# Designing a minibinder against an archaeal hydrolase

The target is L-2-amino-thiazoline-4-carboxylic acid hydrolase from Candidatus Bathyarchaeota, or possibly one domain of it.

Target sequence: MSLQSPHEFYNVYRDDPAEAKREAYRIGQRMGLAIMEEEDIEGQGLKDLSEIIECAMRQIYGEHNTIVEDGRVIISNSGFCAIMRAALTHNFSWRWIDEHLAWPCLEGLASIVRCDYELRIPSARCRGDKECIHVFELKKDK

The binder is a helical miniprotein of 67 residues, starting from this sequence: MSKRDALRAFFLALRVDSAMHRIRKSGASEREKERRAERVAKEMEKIAKETGSEEELEKKLRDFLSE

Here is the predicted structure of the unmutated complex.
């Protein structure tokens, strides 16, 4: 497989967002499995999730800050983001890429640790906010 | 190119761009940065050409990128 212009994938998936999300989720699951194996991570807790996320985010976004606080894993990024660069370079909808590829990929990653981790996006630069904040926590009863 | 191959290529390109960013941000000399960038580009191209399955691709990428 050679590196090609991302325009081909964007045009193919733009009209099929459900498939895009599903495939991105599967990519995230494979990344998570690979990271857990390589880093010898066996637990299912918030610290385990944060370690896996740290590795994955370095591979995809390049820079971010990950902390575990108050029963949550909080990921923030106000600097370099490979998703942002790809969207700007190729004139993609940044929001579309986040919603259908990046965020589902993170959900897939977390699902390998535990299927009931839930992702929330209280702040996203693709929506006009000052920084990106992603929050994982265990789904509450309901 | 299939839909799946196109999406894999997109994620691969993101990972390459992230690696290049880390190199640019490092404190290494400009010559060393150029050497590292060339190695990343060549190895990622090799991995992309040689790998047929998503599982095998992920393993090779993880091994290389964690160096």
């Amino acid at each position: 497989m050679s590196l090609q212009s991302p325009h081909e994938f964007y045009n193919v998936y733009r009209d099929d967002p459900a498939e895009a999300k599903r495939e991105a989720y599967r990519i995230g699951q494979r990344m998570g499995l690979a990271i857990m194996e390589e880093e010898d991570i066996e637990g299912q807790g918030l610290k385990d999730l944060s370690e896996i996320i740290e590795c994955a985010m370095r591979q995809i976004y390049g820079e971010h800050n990950t902390i575990v606080e108050d029963g949550r894993v909080i990921i923030s990024n106000s600097g370099f983001c490979a998703i942002m660069r790809a969207a700007l370079t190729h004139n993609f909808s940044w929001r579309w890429i986040d919603e259908h590829l990046a965020w589902p990929c993170l959900e897939g990653l977390a699902s390998i640790v535990r299927c009931d981790y839930e992702l929330r996006i209280p702040s996203a630069r693709c929506r006009g906010d000052k920084e990106c904040i992603h929050v994982f926590e265990l789904k509450k009863d309901k | 190119m299939s839909k799946r191959d196109a999406l894999r290529a997109f994620f691969l390109a993101l990972r390459v761009d992230s690696a290049m960013h880390r190199i640019r941000k490092s404190g290494a000399s400009e010559r060393e940065k150029e050497r590292r960038a060339e190695r990343v580009a060549k190895e990622m191209e090799k991995i992309a050409k040689e790998t047929g399955s998503e599982e095998e691709l992920e393993k090779k990428l993880r091994d290389f990128l964690s160096e």

The site is mostly helical. The target's Phe9, Tyr13, Ile27, Ile83, Ile97 and Leu101 form a hydrophobic surface, bordered by its charged Glu23, Arg30, Glu63 and Arg85. The binder lays its first helix across this surface.

Every structure and outcome here comes from computational prediction, with no assay behind it. Each mutant is compared with the parent sequence, the best design up to that point.

## R4E, D63E and L65K

The predicted effect of R4E, D63E and L65K on affinity is strongly beneficial. The binder's Arg4 paired with target Glu23 but sat near target Arg26. Glu4 instead forms a salt bridge with target Arg30, though it lies near Glu23. In the third helix, Asp63 was close to the like-charged target Glu38 and Leu65 grazed target Gln59; neither replacement keeps a steady contact.

The binder also shifts, and its Arg15 gains a backbone hydrogen bond with target Gln59. Rearranged charges may favor this placement, but no mutation can be credited alone. This mutant becomes the parent sequence.

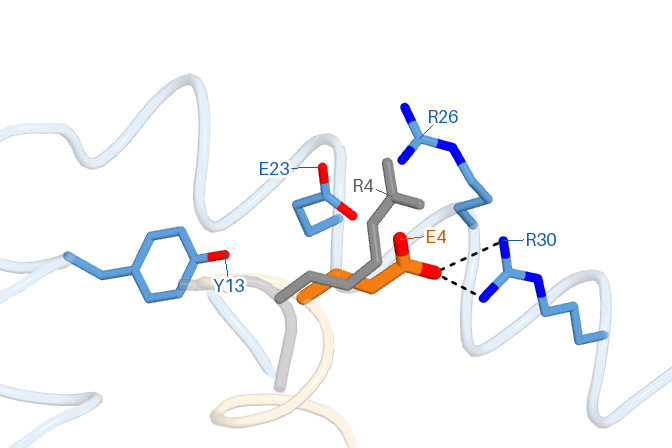
R4E beside target Tyr13, Glu23, Arg26 and Arg30, with the old side chain gray, the new one orange and the target's residues blue. These views use one predicted model apiece and draw its polar contacts as dashes; some don't hold up in repeat predictions, and the text doesn't count them.

## E4S, A41M and E56A

After E4S, A41M and E56A, the modelled interface is plausibly much less stable. The binder cannot be placed reliably, so the new contacts are unknown. Ser4 lacks the charge that paired with target Arg30, Ala56 trims a side chain that rested on target Gln4, and position 41 had no steady contact. Any of these could contribute, and none is kept.

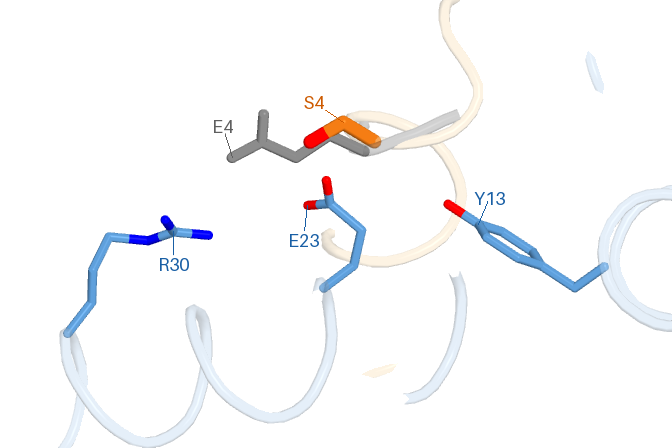
E4S with target Tyr13, Glu23 and Arg30.

## M20L, A41K and I47E

The M20L, A41K and I47E variant is predicted to gain affinity. None of these positions holds a steady contact before or after, so the contacts do not explain the gain. Added charges on the second helix might help the binder's own fold.

The binder's Glu4 now rests against target Glu23 and loses its salt bridge with target Arg30, which suggests that bridge is dispensable. All three mutations enter the parent sequence.

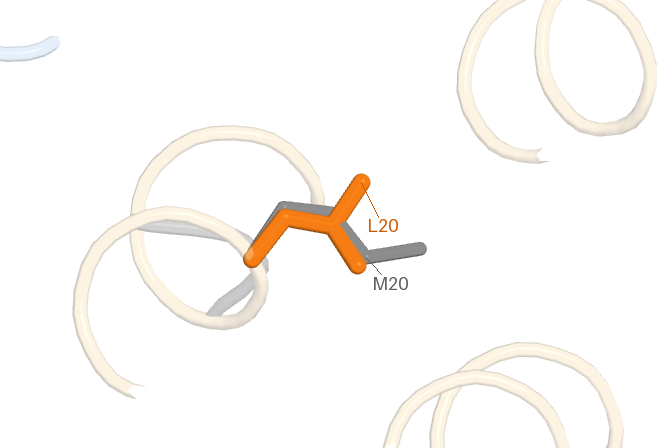
M20L, with no target residue near enough to draw.

## D17Q

In terms of predicted binding, D17Q is a large step backward, leaving no trustworthy model of the complex. The binder's Asp17 only brushes target Phe80, Ala82 and Arg85 in the parent sequence, although it formed a salt bridge with Arg85 in the starting design. Glutamine is longer and neutral, so a short acidic side chain may matter here more than those light contacts imply. Asp17 stays.

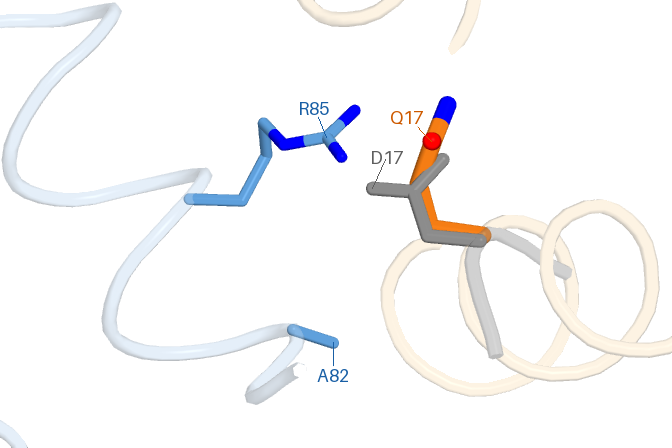
D17Q with target Ala82 and Arg85.

## E30K

According to the structural model, E30K increases binding. Neither residue at this position in the binder's second helix touches the target steadily, so the effect is presumably indirect. Elsewhere, the binder's Asp17 settles against target Arg85, its Arg24 approaches that same positive charge, and its Arg22 stops leaning on target Arg58. These mixed changes offer no clear explanation. E30K joins the parent sequence.

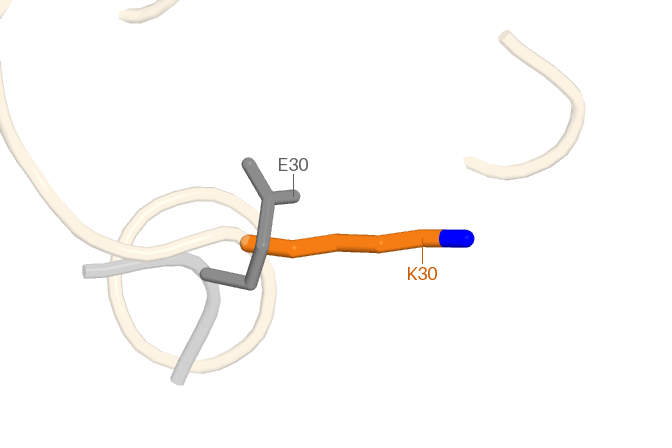
E30K, with no target residue within drawing range.

## E56Q

Modelled with the target, the E56Q variant is seemingly a weaker binder. Glu56, in the binder's third helix, skims target His7, while Gln56 skims target Leu3 and Gln4. The binder's Asp17 also loses its contact with target Arg85. Since glutamine is about the size of glutamate, the missing charge is a possible cause. Glu56 is retained.

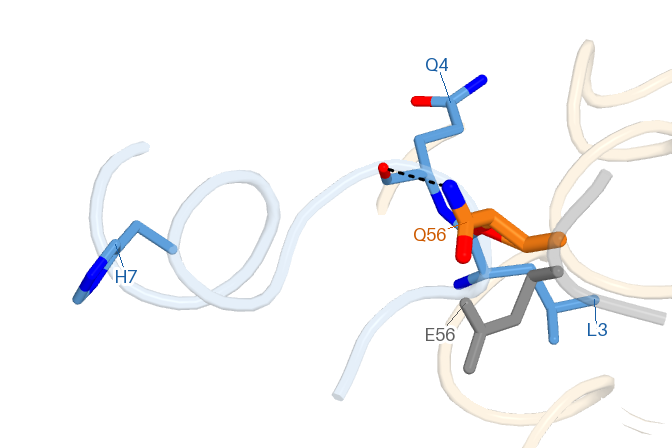
E56Q with target Leu3, Gln4 and His7.

## A6T, L14M and R22Q

The computed effect of A6T, L14M and R22Q on affinity is strongly detrimental. Binder position 6 moves from target Pro6 to Glu8 and Phe9. Met14 keeps leucine's contacts with target Ala82 and Ile83 and also reaches Ala86. Gln22 gives up arginine's hydrogen bond to the target's Arg58 backbone and only grazes Gly62 and Glu63.

The binder's Met1 also loses its backbone hydrogen bond to target Leu3 and its contacts with Ser5 and Pro6. Losses at both ends of the helix may outweigh methionine's extra reach. The parent sequence stands.

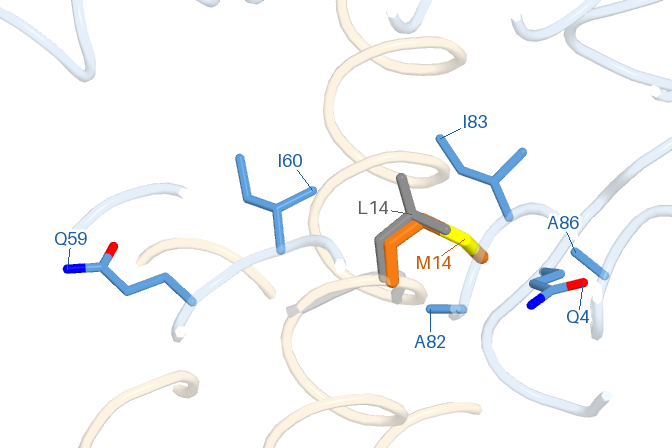
L14M among target Gln59, Ile60, Ala82, Ile83 and Ala86.

## K3I, F10L and F11P

With K3I, F10L and F11P, the interface is predicted to be far less stable, and no dependable placement emerges. The binder's Lys3 lay against target Tyr13. Its Phe10 nestled among target Phe9, Ala86, Phe92, Ile97 and Leu101, and its Phe11 against target Ala24, Ile27, Leu101 and Cys105. Removing both rings probably underfills this hydrophobic surface, and proline tends to break helices. The mutant is dropped.

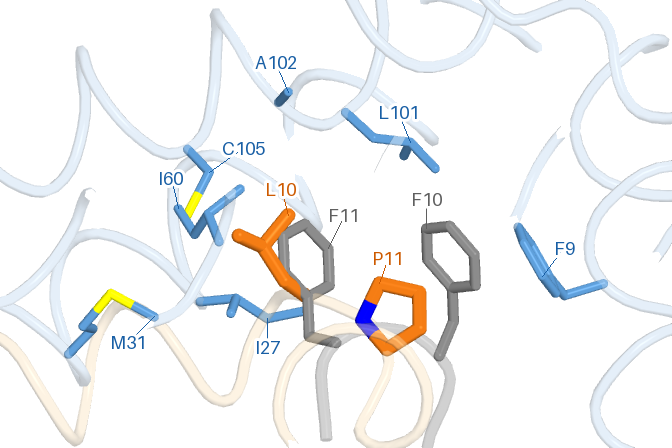
F10L and F11P laid onto the parent's pose, near target Phe9, Ile27, Leu101 and Cys105.

## L14F, D17N and S18Q

The L14F, D17N and S18Q variant is expected to lose much of its affinity, and its position on the target is uncertain. The binder's Leu14 fitted against target Ala82 and Ile83, while its Ser18 hydrogen-bonded to the target backbone at Arg58 and Gln59. Larger residues may crowd both spots. Asn17, like Gln17 earlier, removes the negative charge beside target Arg85. None is carried forward.

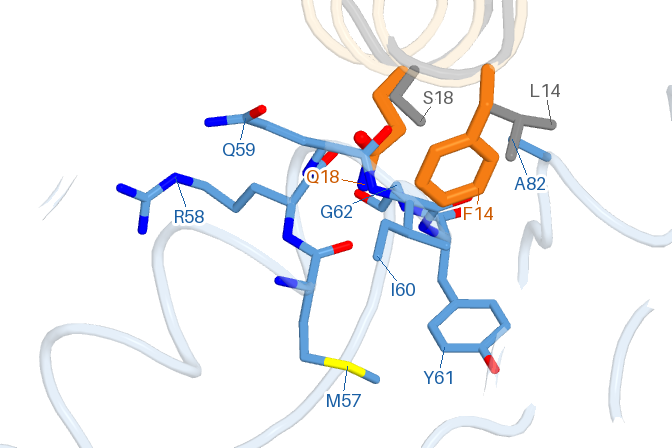
S18Q and L14F overlaid on the parent's pose, near target Arg58, Gln59, Ile60 and Ala82.

## L7W, F10L and H21Y

For predicted binding, L7W, F10L and H21Y together fall far behind the parent sequence. The binder's Leu7 sat among target Phe9, Tyr13, Glu23, Ile27 and Leu101. Trp7 keeps only Ile27 and turns to target Arg30, Met31 and Ala34. Leu10 retains target Leu101 but otherwise moves toward the target's N-terminus. Tyr21 still meets target Phe80, without histidine's hydrogen bond to target Glu63.

The whole binder shifts, perhaps because a larger residue at 7 and a smaller one at 10 no longer match the surface. The mutant is set aside.

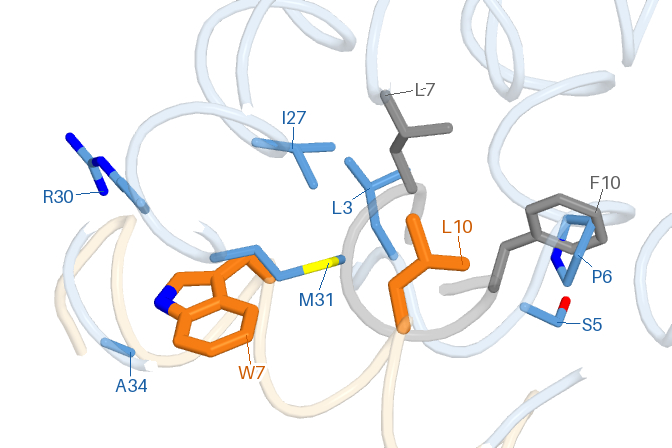
F10L and L7W with target Leu3, Pro6, Ile27, Arg30 and Met31.

## K3V, A6V and E56S

The model predicts that K3V, A6V and E56S sharply decrease binding. The binder's Val3 keeps target Tyr13 and adds Glu19 and Glu23, though it offers these acids no positive charge. Val6 trades target Pro6 for Met1 and Phe9, and Ser56 leaves target His7 for Leu3.

The binder's own Met1 again loses its hold on target Leu3, Ser5 and Pro6. As with threonine, a branched residue at position 6 may disturb the target's N-terminal segment, but this is not isolated. The parent sequence is unchanged.

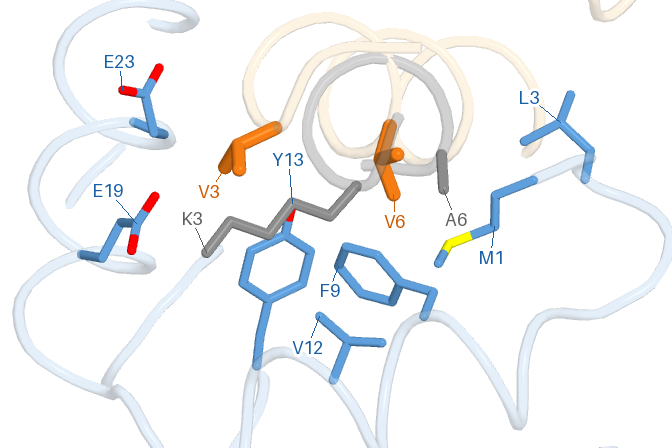
K3V and A6V with target Met1, Phe9, Tyr13, Glu19 and Glu23.

## M1S, K3L and A9F

In the modelled complex, the M1S, K3L and A9F variant seems a much weaker binder, with no convincing placement. Ser1 shortens the side chain that lay along target Leu3, Ser5 and Pro6. Leu3 in the binder removes the charge beside target Tyr13, and its Phe9 puts a large ring where alanine met target Pro6. Lost packing and crowding are both possible. All three are discarded.

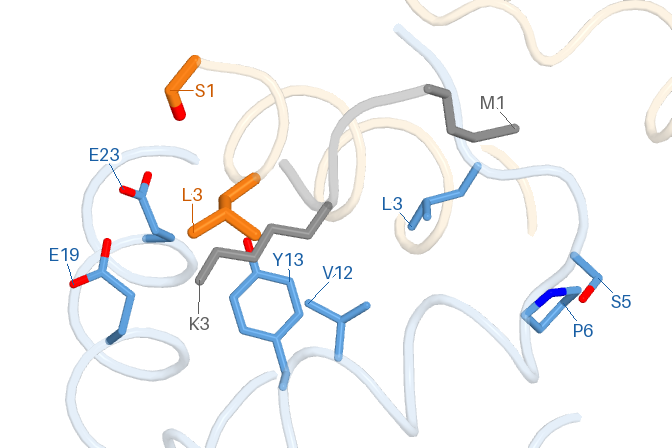
K3L and M1S with target Leu3, Ser5, Pro6 and Tyr13.

## M1F, K3W and H21F

The expected effect of M1F, K3W and H21F on affinity is very detrimental, and the binding arrangement is left unresolved. Rigid rings replace the binder's flexible Met1 and Lys3, which lay against the target's N-terminal segment and Tyr13 respectively. Phenylalanine at 21 also cannot make histidine's hydrogen bond to target Glu63. These edges may be poorly suited to greasy rings, and the mutant is not kept.

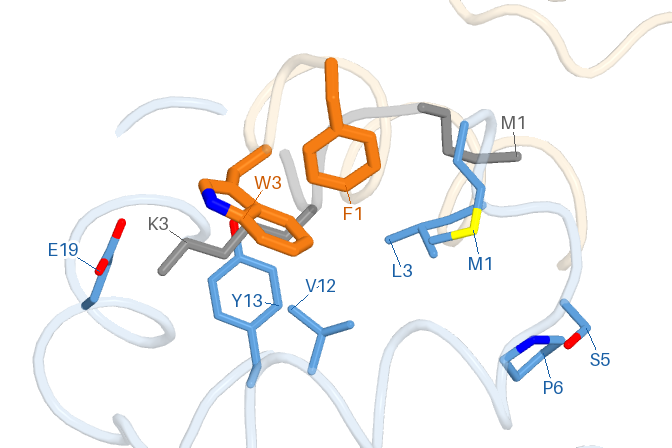
K3W and M1F with target Leu3, Pro6, Tyr13 and Glu19.

## S18N, R22K and E56T

The predicted interface after S18N, R22K and E56T is plausibly far less stable. The binder's Asn18 keeps serine's hydrogen bonds to the target backbone at Arg58 and Gln59 and adds Tyr61 and Gly62. Lys22 preserves the bond to target Arg58, and Thr56 brushes target Leu3 instead of His7.

Those local contacts do not explain the drop. The binder's Met1, however, detaches from the target's N-terminal segment, and position 56 again loses its charge. The parent sequence remains.

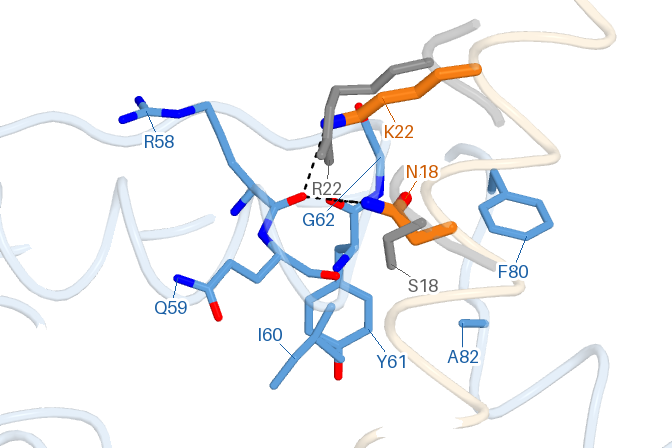
S18N and R22K with target Arg58, Gln59, Tyr61 and Gly62.

## K3Y

The K3Y variant loses affinity by a wide margin in the prediction. The binder's Tyr3 keeps lysine's contact with target Tyr13, adds a backbone hydrogen bond to it, and reaches target Val12 and Glu19. Meanwhile, binder Met1 loses target Ser5 and binder Phe10 loses target Phe92.

The ring may nudge the helix out of place, or lysine's charge may be missed near target Glu19 and Glu23. Lost charge would fit every replacement tried here. Lys3 stays.

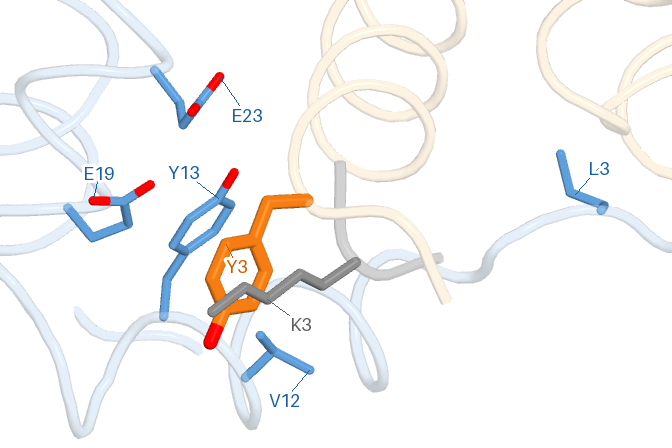
K3Y with target Val12, Tyr13, Glu19 and Glu23.

## L7M, L14H and K25R

In terms of computed binding, L7M, L14H and K25R are a major setback, and the model finds no reliable fit. Met7 is more flexible than the leucine that nestled between target Tyr13 and Ile27. His14 brings a polar ring to target Ala82 and Ile83, a plausible mismatch. Arg25 keeps the charge with which lysine paired with target Glu63, but changes its shape. None is adopted.

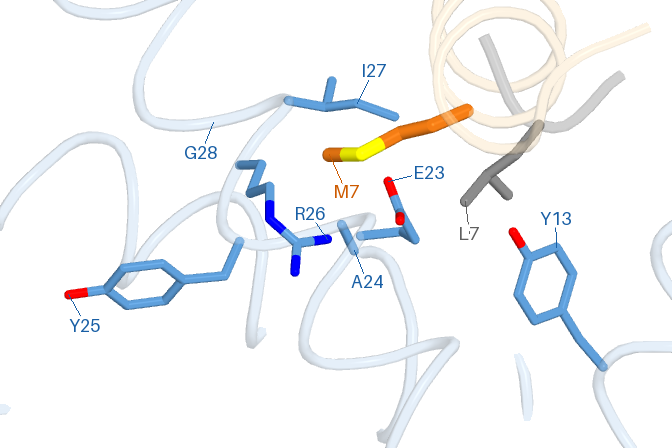
L7M placed on the parent's pose, near target Tyr13, Glu23, Ala24 and Ile27.

## F10Y, S18T and H21I

According to the model, F10Y, S18T and H21I greatly decrease binding, with no credible complex to inspect. The binder's Tyr10 would carry a hydroxyl into the hydrophobic pocket around target Phe92 and Ile97. Thr18 adds a methyl beside the target backbone at Gln59, and Ile21 cannot hydrogen-bond to target Glu63. Each could hurt, and the parent sequence is retained.

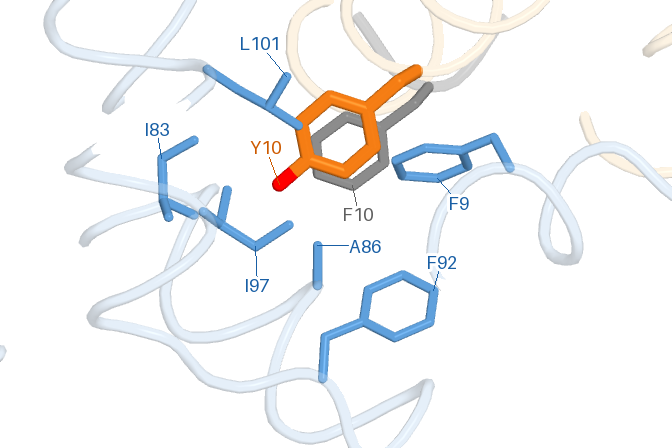
F10Y superimposed on the parent's pose, among target Phe9, Ala86, Phe92, Ile97 and Leu101.

## The final design

The best design carries R4E, M20L, E30K, A41K, I47E, D63E and L65K. Its interface is modelled with confidence, and it is predicted to bind far better than the start.

Final sequence: MSKEDALRAFFLALRVDSALHRIRKSGASKREKERRAERVKKEMEKEAKETGSEEELEKKLREFKSE

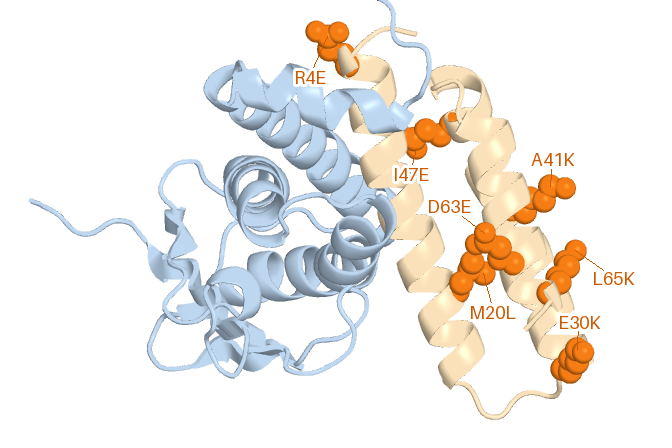
The final complex, with the target pale blue, the binder pale orange and side chains that differ from the start as orange spheres.

## What this target wants

The predictions favor a helix whose Leu7, Phe10, Phe11 and Leu14 fill the target's hydrophobic surface, with Ala6 and Ala9 staying small beside target Pro6 and Met1 lying along the target's N-terminal segment. Toward the helix's other end, binder Arg15, Ser18 and Arg22 hydrogen-bond to target Arg58 or Gln59, while binder His21 and Lys25 engage target Glu63. Most of these were changed only in groups, and Arg15 never, so their individual importance is inferred.

Single mutations give the clearest preferences, all for charged binder residues: Lys3 near target Tyr13, Asp17 beside target Arg85, Glu56 near target His7, and Lys30 away from the interface. Apart from position 4, every retained mutation ends up without a steady target contact.

The predictions therefore favor preserving the binding face and tuning the residues around it. They disfavor neutralizing positions 3, 17 or 56, resizing the hydrophobic core or adding proline or polar groups to it, and gaining local contacts at the cost of the hold made by the binder's Met1.